The chemical problem at this site was a mixed surface. The target, a DUF3757 domain-containing protein from Rouxiella aceris, presented several β-strands and nearby loops, with greasy, polar and charged side chains close together. The binder, a 118-residue nanobody, had to fit that patchwork. Every structure here, and every gain or loss, was a computational estimate rather than a measurement.

Target sequence: MNKTTSFILLTVLLSPAVWAASCPSVTSVQKGCDEGDCKKISFEDENGKWAGSQSGLISRDINHFLQATRVKMYGGEGINCTYKTQGDGRVNISFLGKEDKLYSFKLSDKWLDQQDDIAICTATSHTHCSFEPKIAE

Starting nanobody: QVQLVESGGGLVQPGGSLRLSCVDSRSISILDFMNWYRQAPGKERELVAALDGLGRTYYADSVKGRFTISRDNAKNTVYLQMRDLKPEDTAVYYCNLRSLVEPGFTPWGQGTQVTVSS

Structure prediction before any mutation:
């Protein structure tokens, strides 16, 4: 019965992909540097807008991803991605999304709860710390 | 060292206005959430308003349309503008910082009293 096989294949093709976002690549973050010393960073990717800044030693050389942090706040949640630059320098960028609204996030099982309001994901790869953004109601 | 200092409380008649200030001894970061809480006698502390470094805001239903949270980065100050004050707004108001970068860093101010009474 070819109908059952075709329907099963079509159903698999129509299965919704789990929407997963992750912290941006170093390349994307680097391209978001302002013209000056990269103290401010902003860019947009397929998941939406991102913005942040450096702290500590300011450098245009962004080295590698360190961790992602989710914090619950009243009415929504925030995600921050942390990257090492030079010395004690850090880049911290926050997810803004596609709309200027508060978000909540479904976190993958790679995230570890710390306290009631904080989850952390530490990895060498920026894609390890995946999440699904949802507009908070 | 971080210290949060609230000011601007006082006695006001119903329908009046007050502006609370919360001064942060360090710069307010794009990754920090500044919150205003209040606690009335015999009641639990409740979140009133929140502002992140990106300018996104949240308000409790009881204060929407009457209260406005804002910031002045040059002064490292977050404001709570309160208009059309009601006796139910009588409470000690606290500011609080919540950091995305430093998990568990959640300093509180000492509070400022707001009293709405005729």

Numbering runs sequentially along each chain, not by an antibody scheme. All mutations were in the binder, and each mutant was built from and compared with the current lead, initially the starting nanobody.

## Mutant 1

Following Ser29Phe/Leu31Ile/Gly104Trp/Phe105Leu, the complex showed impaired predicted binding. CDR1 Leu31 had rested against target Asn92 and Ser94, while CDR3 Gly104 only grazed target Ile118, and the other positions made no consistent contact. Branching at 31 or bulk at 104 may have disturbed the fit, but the mutant could not be placed reliably enough to tell.

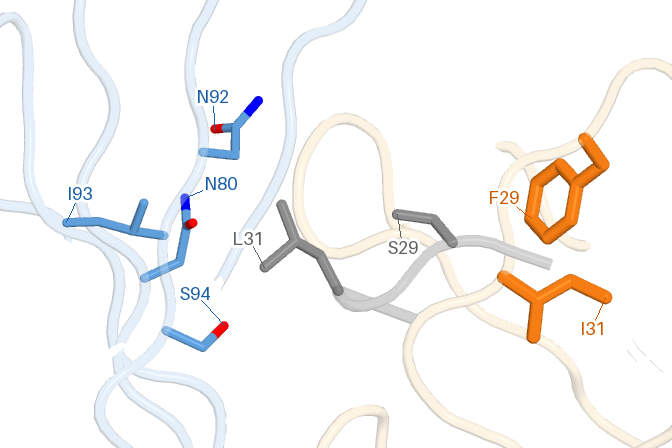
Leu31Ile and Ser29Phe overlaid on the earlier design's pose near target Asn80, Asn92 and Ser94, with old side chains gray, new ones orange and target residues blue. Only one of the repeated predictions is pictured each time, with dashes for its possible hydrogen bonds; the description keeps to bonds found in a majority of the models.

## Mutant 2

Against the current lead, Arg56Lys/Arg98Ser was predicted to give a poorer binder. CDR2 Arg56 had brushed target Phe95, Leu96 and Lys101, and CDR3 Arg98 had lain against target Val71. Lysine kept the charge, whereas serine gave up both charge and reach. No dependable pose emerged to separate their effects.

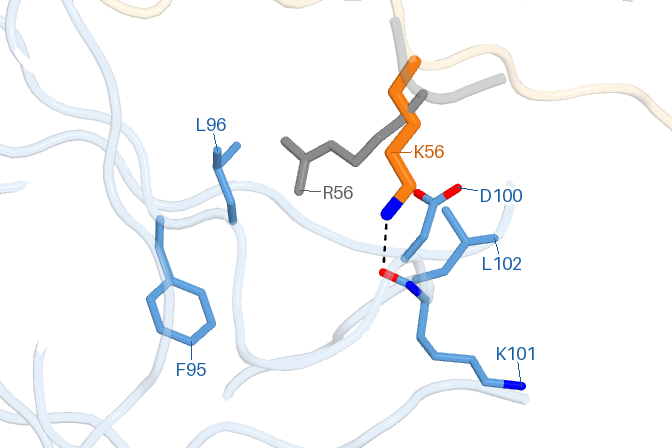
Arg56Lys near target Phe95, Leu96 and Lys101.

## Mutant 3

My read on Leu31Phe/Arg56Leu/Tyr58Pro/Arg98Thr was a probable loss in predicted affinity. Besides altering positions 31, 56 and 98, it removed the CDR2 Tyr58 ring that had met target Tyr74, Gly75 and Leu102. Proline also restricts the backbone, making it a plausible culprit, though the mutant's placement was uncertain.

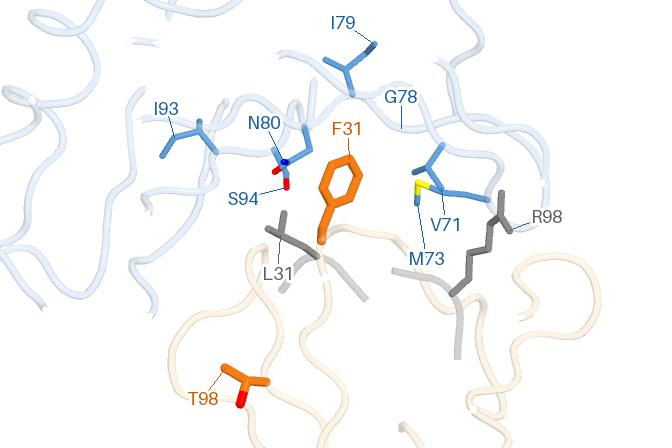
Leu31Phe and Arg98Thr near target Val71, Met73, Asn80 and Ser94.

## Mutant 4

With Leu100Gly, modelled binding weakened. CDR3 Leu100 had covered target Val71, Gly78 and Asn80, and without it the nanobody found no convincing pose. Glycine removes the side chain and loosens the loop, so I inferred that leucine's packing, its restraint on the backbone, or both had mattered.

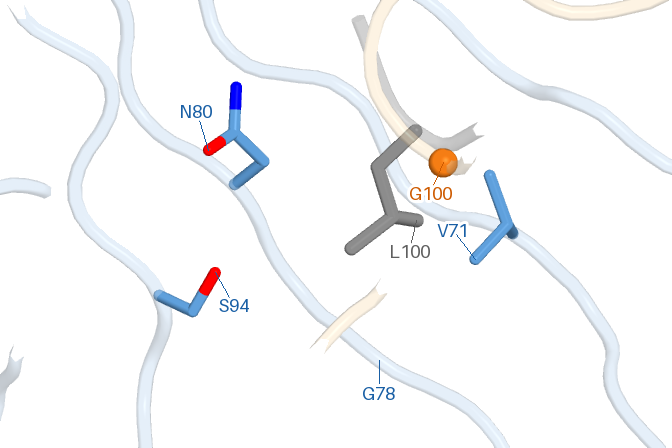
Leu100Gly near target Val71, Gly78 and Asn80.

## Mutant 5

Leu54Ala/Tyr58Phe/Arg98Thr/Leu100Val was predicted to bind less well than the current lead. Every mutation trimmed a contacting side chain, including CDR2 Leu54 against target Leu96 and Leu100 against target Val71. The combined loss of reach may explain why no trustworthy pose remained.

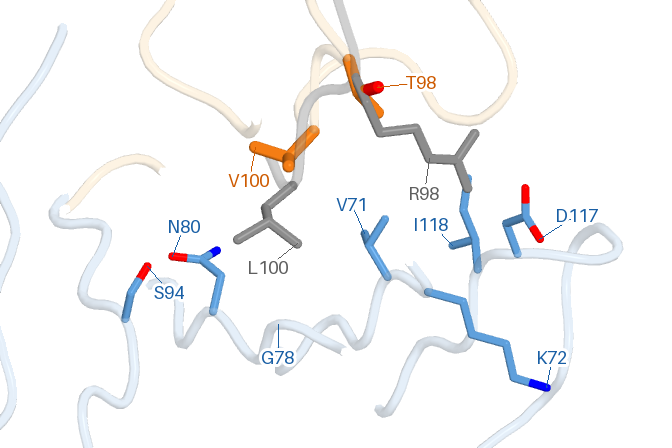
Leu100Val and Arg98Thr overlaid on the earlier design's pose near target Val71, Gly78 and Asn80.

## Mutant 6

Arg56Asn/Thr57Tyr/Ser99Phe/Pro103Val probably cost affinity, by the prediction. Arg56, Thr57 and Ser99 had made only glancing contacts, while CDR3 Pro103 had sat against target Ile118. Adding aromatic bulk and releasing proline's backbone constraint could each have reshaped the loops, but the binding mode was unresolved.

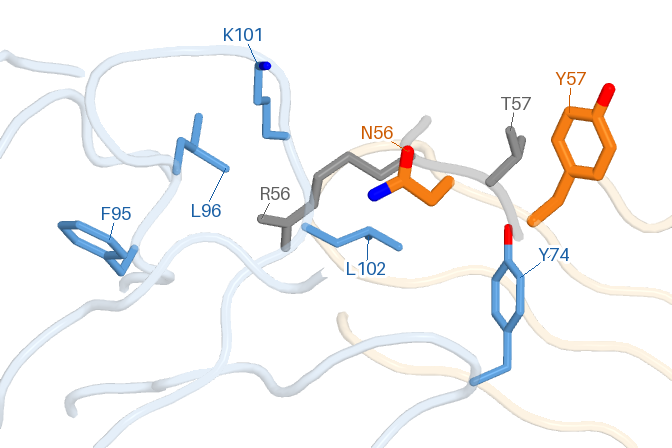
Arg56Asn and Thr57Tyr near target Leu96, Lys101 and Leu102.

## Mutant 7

After Leu31Met/Phe33Glu/Leu100Phe/Pro103Val, computed binding declined. All these positions had contacted the target, with CDR1 Phe33 against target Met73. Putting a carboxylate beside that greasy side chain could be costly, although without a credible pose I could not single it out.

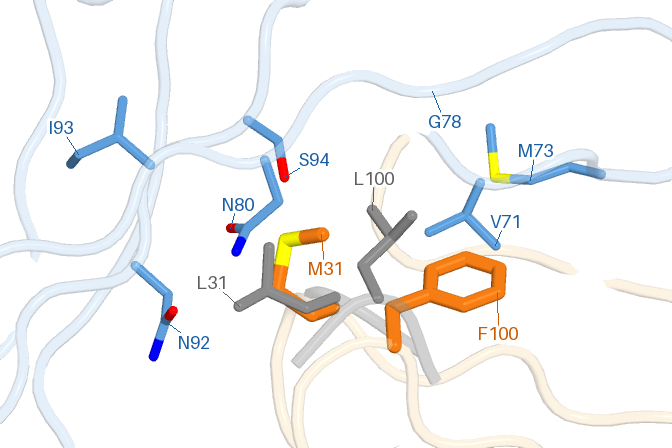
Leu100Phe and Leu31Met near target Val71, Met73, Asn92 and Ser94.

## Mutant 8

Relative to the current lead, Leu54Asp/Val101Pro made a poorer predicted binder. Leu54 had leaned on target Leu96, and CDR3 Val101 on target Asn92. Aspartate is an awkward partner for leucine, and proline could have bent CDR3, but the pose was too uncertain to confirm either idea.

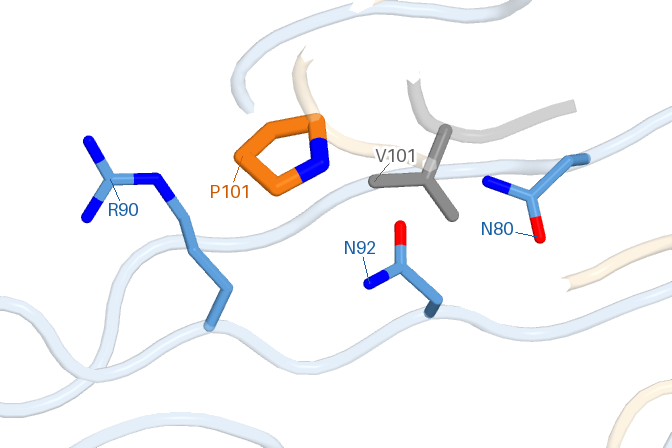
Val101Pro near target Asn80, Arg90 and Asn92.

## Mutant 9

I read Pro103Phe as a likely loss in predicted affinity. Proline's compact ring had fitted against target Ile118, and the mutant had no well-defined placement. Phenylalanine is also hydrophobic, so size or backbone shape probably mattered more here than greasiness.

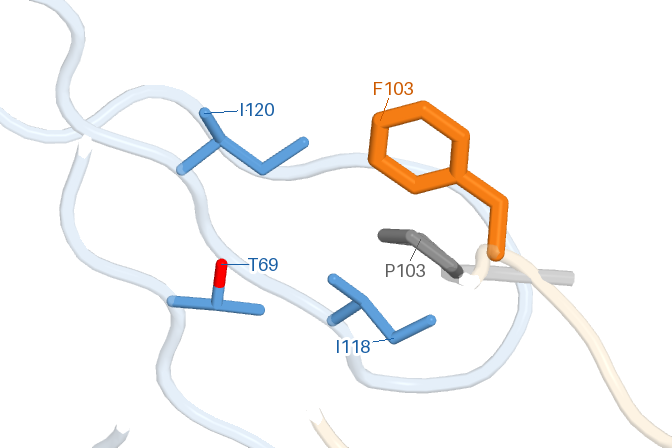
Pro103Phe near target Thr69, Ile118 and Ile120.

## Mutant 10

Following Leu31Asn, the complex showed improved predicted binding. Leucine had merely rested against target Asn92 and Ser94, whereas asparagine formed a hydrogen bond to Ser94. A similarly sized side chain with a polar amide apparently suited this polar patch better. This mutant became the current lead.

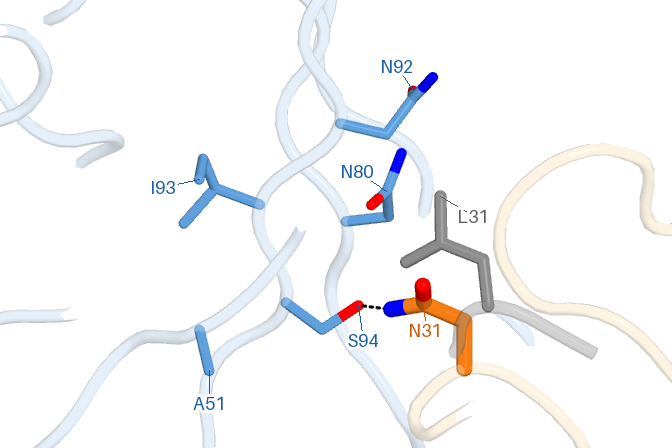
Leu31Asn near target Asn80, Asn92 and Ser94.

## Mutant 11

Against the current lead, Arg98Met was predicted to leave a poorer binder. In that lead, Arg98 hydrogen-bonded to the backbone of target Asp116. Methionine has length but no comparable donor, and the mutant did not settle into a reliable pose. The bond may have been important in this particular arrangement.

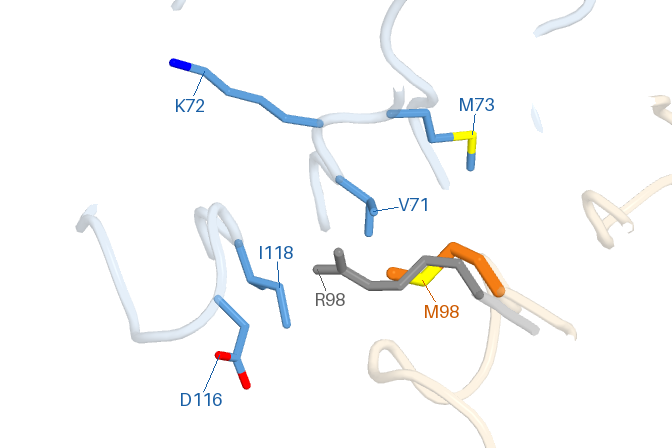
Arg98Met near target Val71, Met73 and Asp116.

## Mutant 12

My read on Ile30Tyr/Tyr58Pro/Ser99Pro was a probable large loss in predicted affinity. CDR1 Ile30 had touched target Ala51, Tyr58 had met target Tyr74, and Ser99 had no lasting partner. The new prolines could have distorted CDR2 and CDR3, or tyrosine could have crowded Ala51. No usable pose distinguished these possibilities.

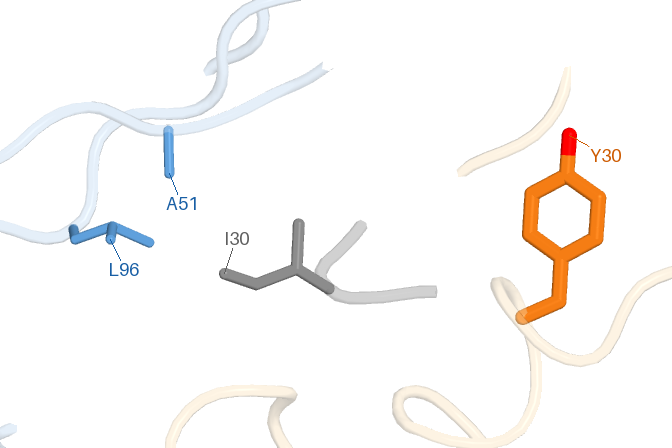
Ile30Tyr overlaid on the earlier design's pose near target Ala51 and Leu96.

## Mutant 13

With Leu54Ile/Gly104Arg, modelled binding strengthened. Ile54 kept leucine's contact with target Leu96. Gly104 had lacked a regular partner, but arginine reached target Asp116 for a salt bridge and lay against target Ile118. That made Arg104 the likelier contributor, although it was not tested alone. Both mutations were carried forward.

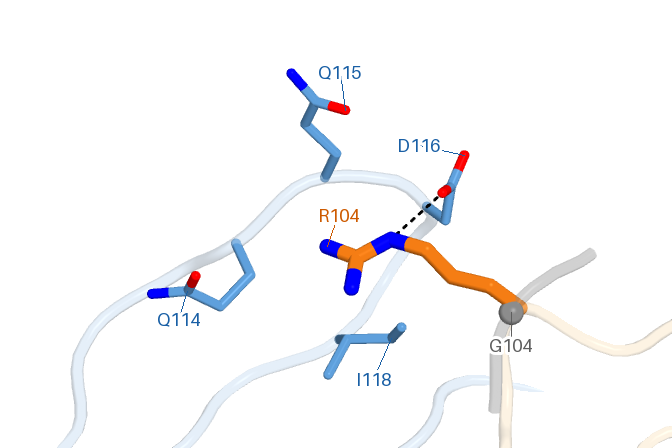
Gly104Arg near target Asp116 and Ile118.

## Mutant 14

Ile30Gln/Ala50Met/Ile54Leu was predicted to bind far better than the current lead. Gln30 kept isoleucine's contacts with target Ala51 and Gly52, reached Lys40, and hydrogen-bonded to the backbones of Ile41 and Gly52. CDR2 Met50 reached target Leu102, where alanine had made no stable contact. The restored Leu54 met target Lys49 and Ala51 as well as Leu96.

The pose also shifted. Binder Asn31 gained hydrogen bonds to target Ser53 and the Asn92 backbone, while binder Phe33, Leu47 and Arg56 lost contact with target Met73, Tyr74 and Asp100, respectively. Better polar pairing along the strands plausibly helped, but the credit belonged to the combination, which became the current lead.

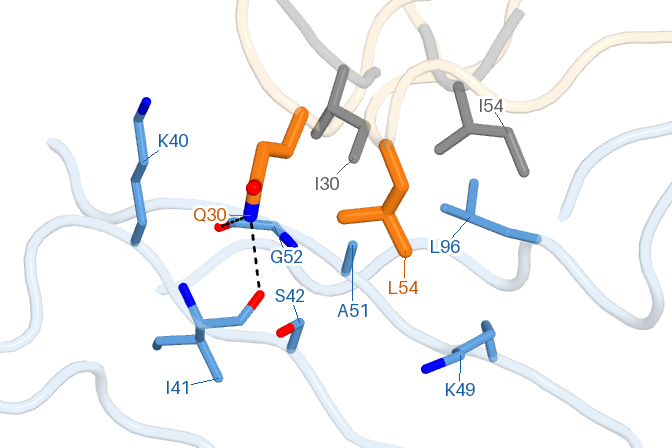
Ile30Gln and Ile54Leu near target Lys40, Ile41, Ala51, Gly52 and Leu96.

## Mutant 15

Ser29Asp/Asn31Arg/Tyr58Asp/Pro103Val probably cost a great deal of affinity, by the prediction. Asn31 had been hydrogen-bonding to target Ser53, Asn80, Ser94 and the Asn92 backbone, a network that the longer arginine would struggle to reproduce. Asp58 replaced a ring that had lain along target Asp100, Lys101 and Leu102, risking charge repulsion. Pro103 had met target Val71 and Ile118, while Ser29 only skimmed Ser53. With no secure pose, these explanations stayed tentative.

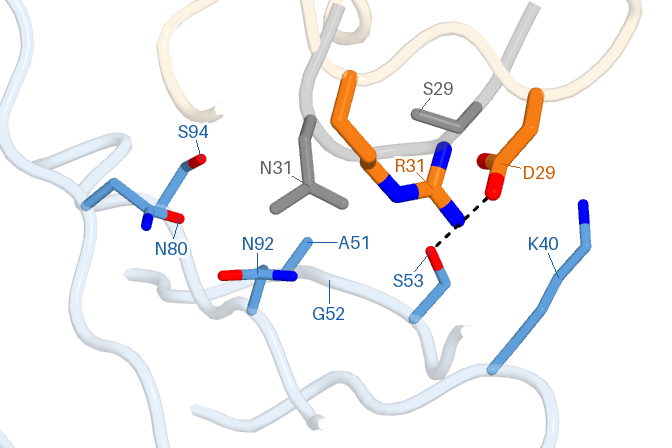
Asn31Arg and Ser29Asp near target Ser53, Asn80, Asn92 and Ser94.

## Mutant 16

After Tyr58Phe/Pro103Met, computed binding was impaired. Phe58 retained target Leu102 but lost Asp100 and Lys101, suggesting that tyrosine's hydroxyl suited that charged loop. Met103 kept target Ile118 and traded Val71 for Thr69.

Elsewhere, binder Arg98 and Leu100 gained contacts with target Val71 and Met73. However, the Arg104 salt bridge disappeared, as did the packing of binder Asn31 against target Asn92 and binder Arg45 against target Tyr74. The losses apparently outweighed the gains.

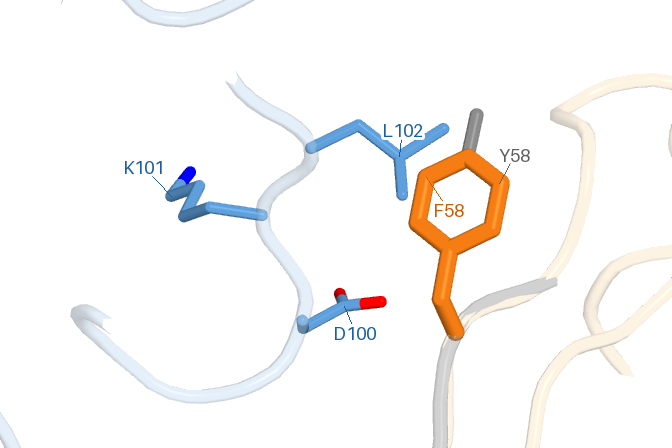
Tyr58Phe near target Asp100, Lys101 and Leu102.

## Mutant 17

Against the current lead, Phe33Leu/Tyr59His/Arg98Met/Thr106Asn was predicted to give a better binder. Position 33 switched from target Leu96 to Met73. Met98 kept arginine's packing against Met73 but gave up a hydrogen bond to the target Lys72 backbone. His59, like tyrosine, only grazed target Asp100, and position 106 still had no steady partner. Binder Leu100 gained contact with target Ser94, while the Arg104 salt bridge was lost.

Leucine and methionine together may have made a better hydrophobic setting for Met73. Arg98Met alone had lowered predicted binding earlier, so its effect seemed to depend on the pose or the accompanying mutations. This mutant became the current lead.

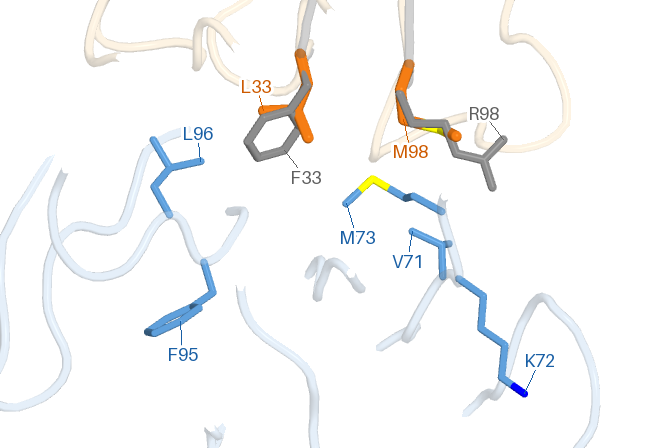
Arg98Met and Phe33Leu near target Lys72, Met73 and Leu96.

## What the target wanted

Mutant 17 was the best design overall, predicted to bind far better than the start and with a confidently modelled interface. It carried Ile30Gln/Leu31Asn/Phe33Leu/Ala50Met/Tyr59His/Arg98Met/Gly104Arg/Thr106Asn.

Final nanobody: QVQLVESGGGLVQPGGSLRLSCVDSRSISQNDLMNWYRQAPGKERELVAMLDGLGRTYHADSVKGRFTISRDNAKNTVYLQMRDLKPEDTAVYYCNLMSLVEPRFNPWGQGTQVTVSS

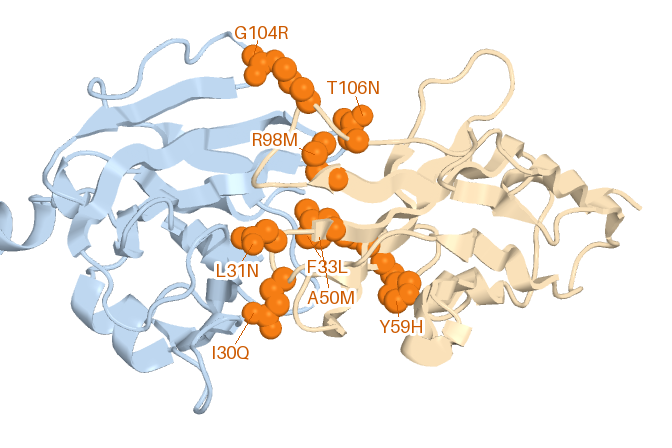
The whole final complex, with the target pale blue, the binder pale orange and side chains that differ from the start as orange spheres.

The predictions favored amides in CDR1, with binder Gln30 bonding to the target backbone at Ile41 and Gly52, and binder Asn31 to target Ser53, Asn92 and Ser94. Asparagine at 31 was the only improvement isolated by a single mutation.

Around those bonds, they favored hydrophobic side chains: binder Leu33 and Met98 against target Met73, Met50 against Leu102, Leu54 against Leu96, and Pro103 against Val71 and Ile118. Binder Leu100 and Val101 covered target Ser94 and Asn92. Binder Arg104 also met Ile118, and its salt bridge appeared dispensable.

Binder Arg56 and Tyr58 engaged the target stretch from Leu96 to Leu102, through backbone hydrogen bonds and ring packing, respectively. The unmutated framework contributed too, with Tyr37, Arg45 and Trp108 around target Tyr74, and Lys64 paired with target Asp100.

The predictions disfavored stripping the side chain from position 100 and replacing Pro103. Mutants with new loop prolines, a replacement for Tyr58, or acids at 33 or 54 also fared worse, though always alongside other mutations, so those warnings were less certain.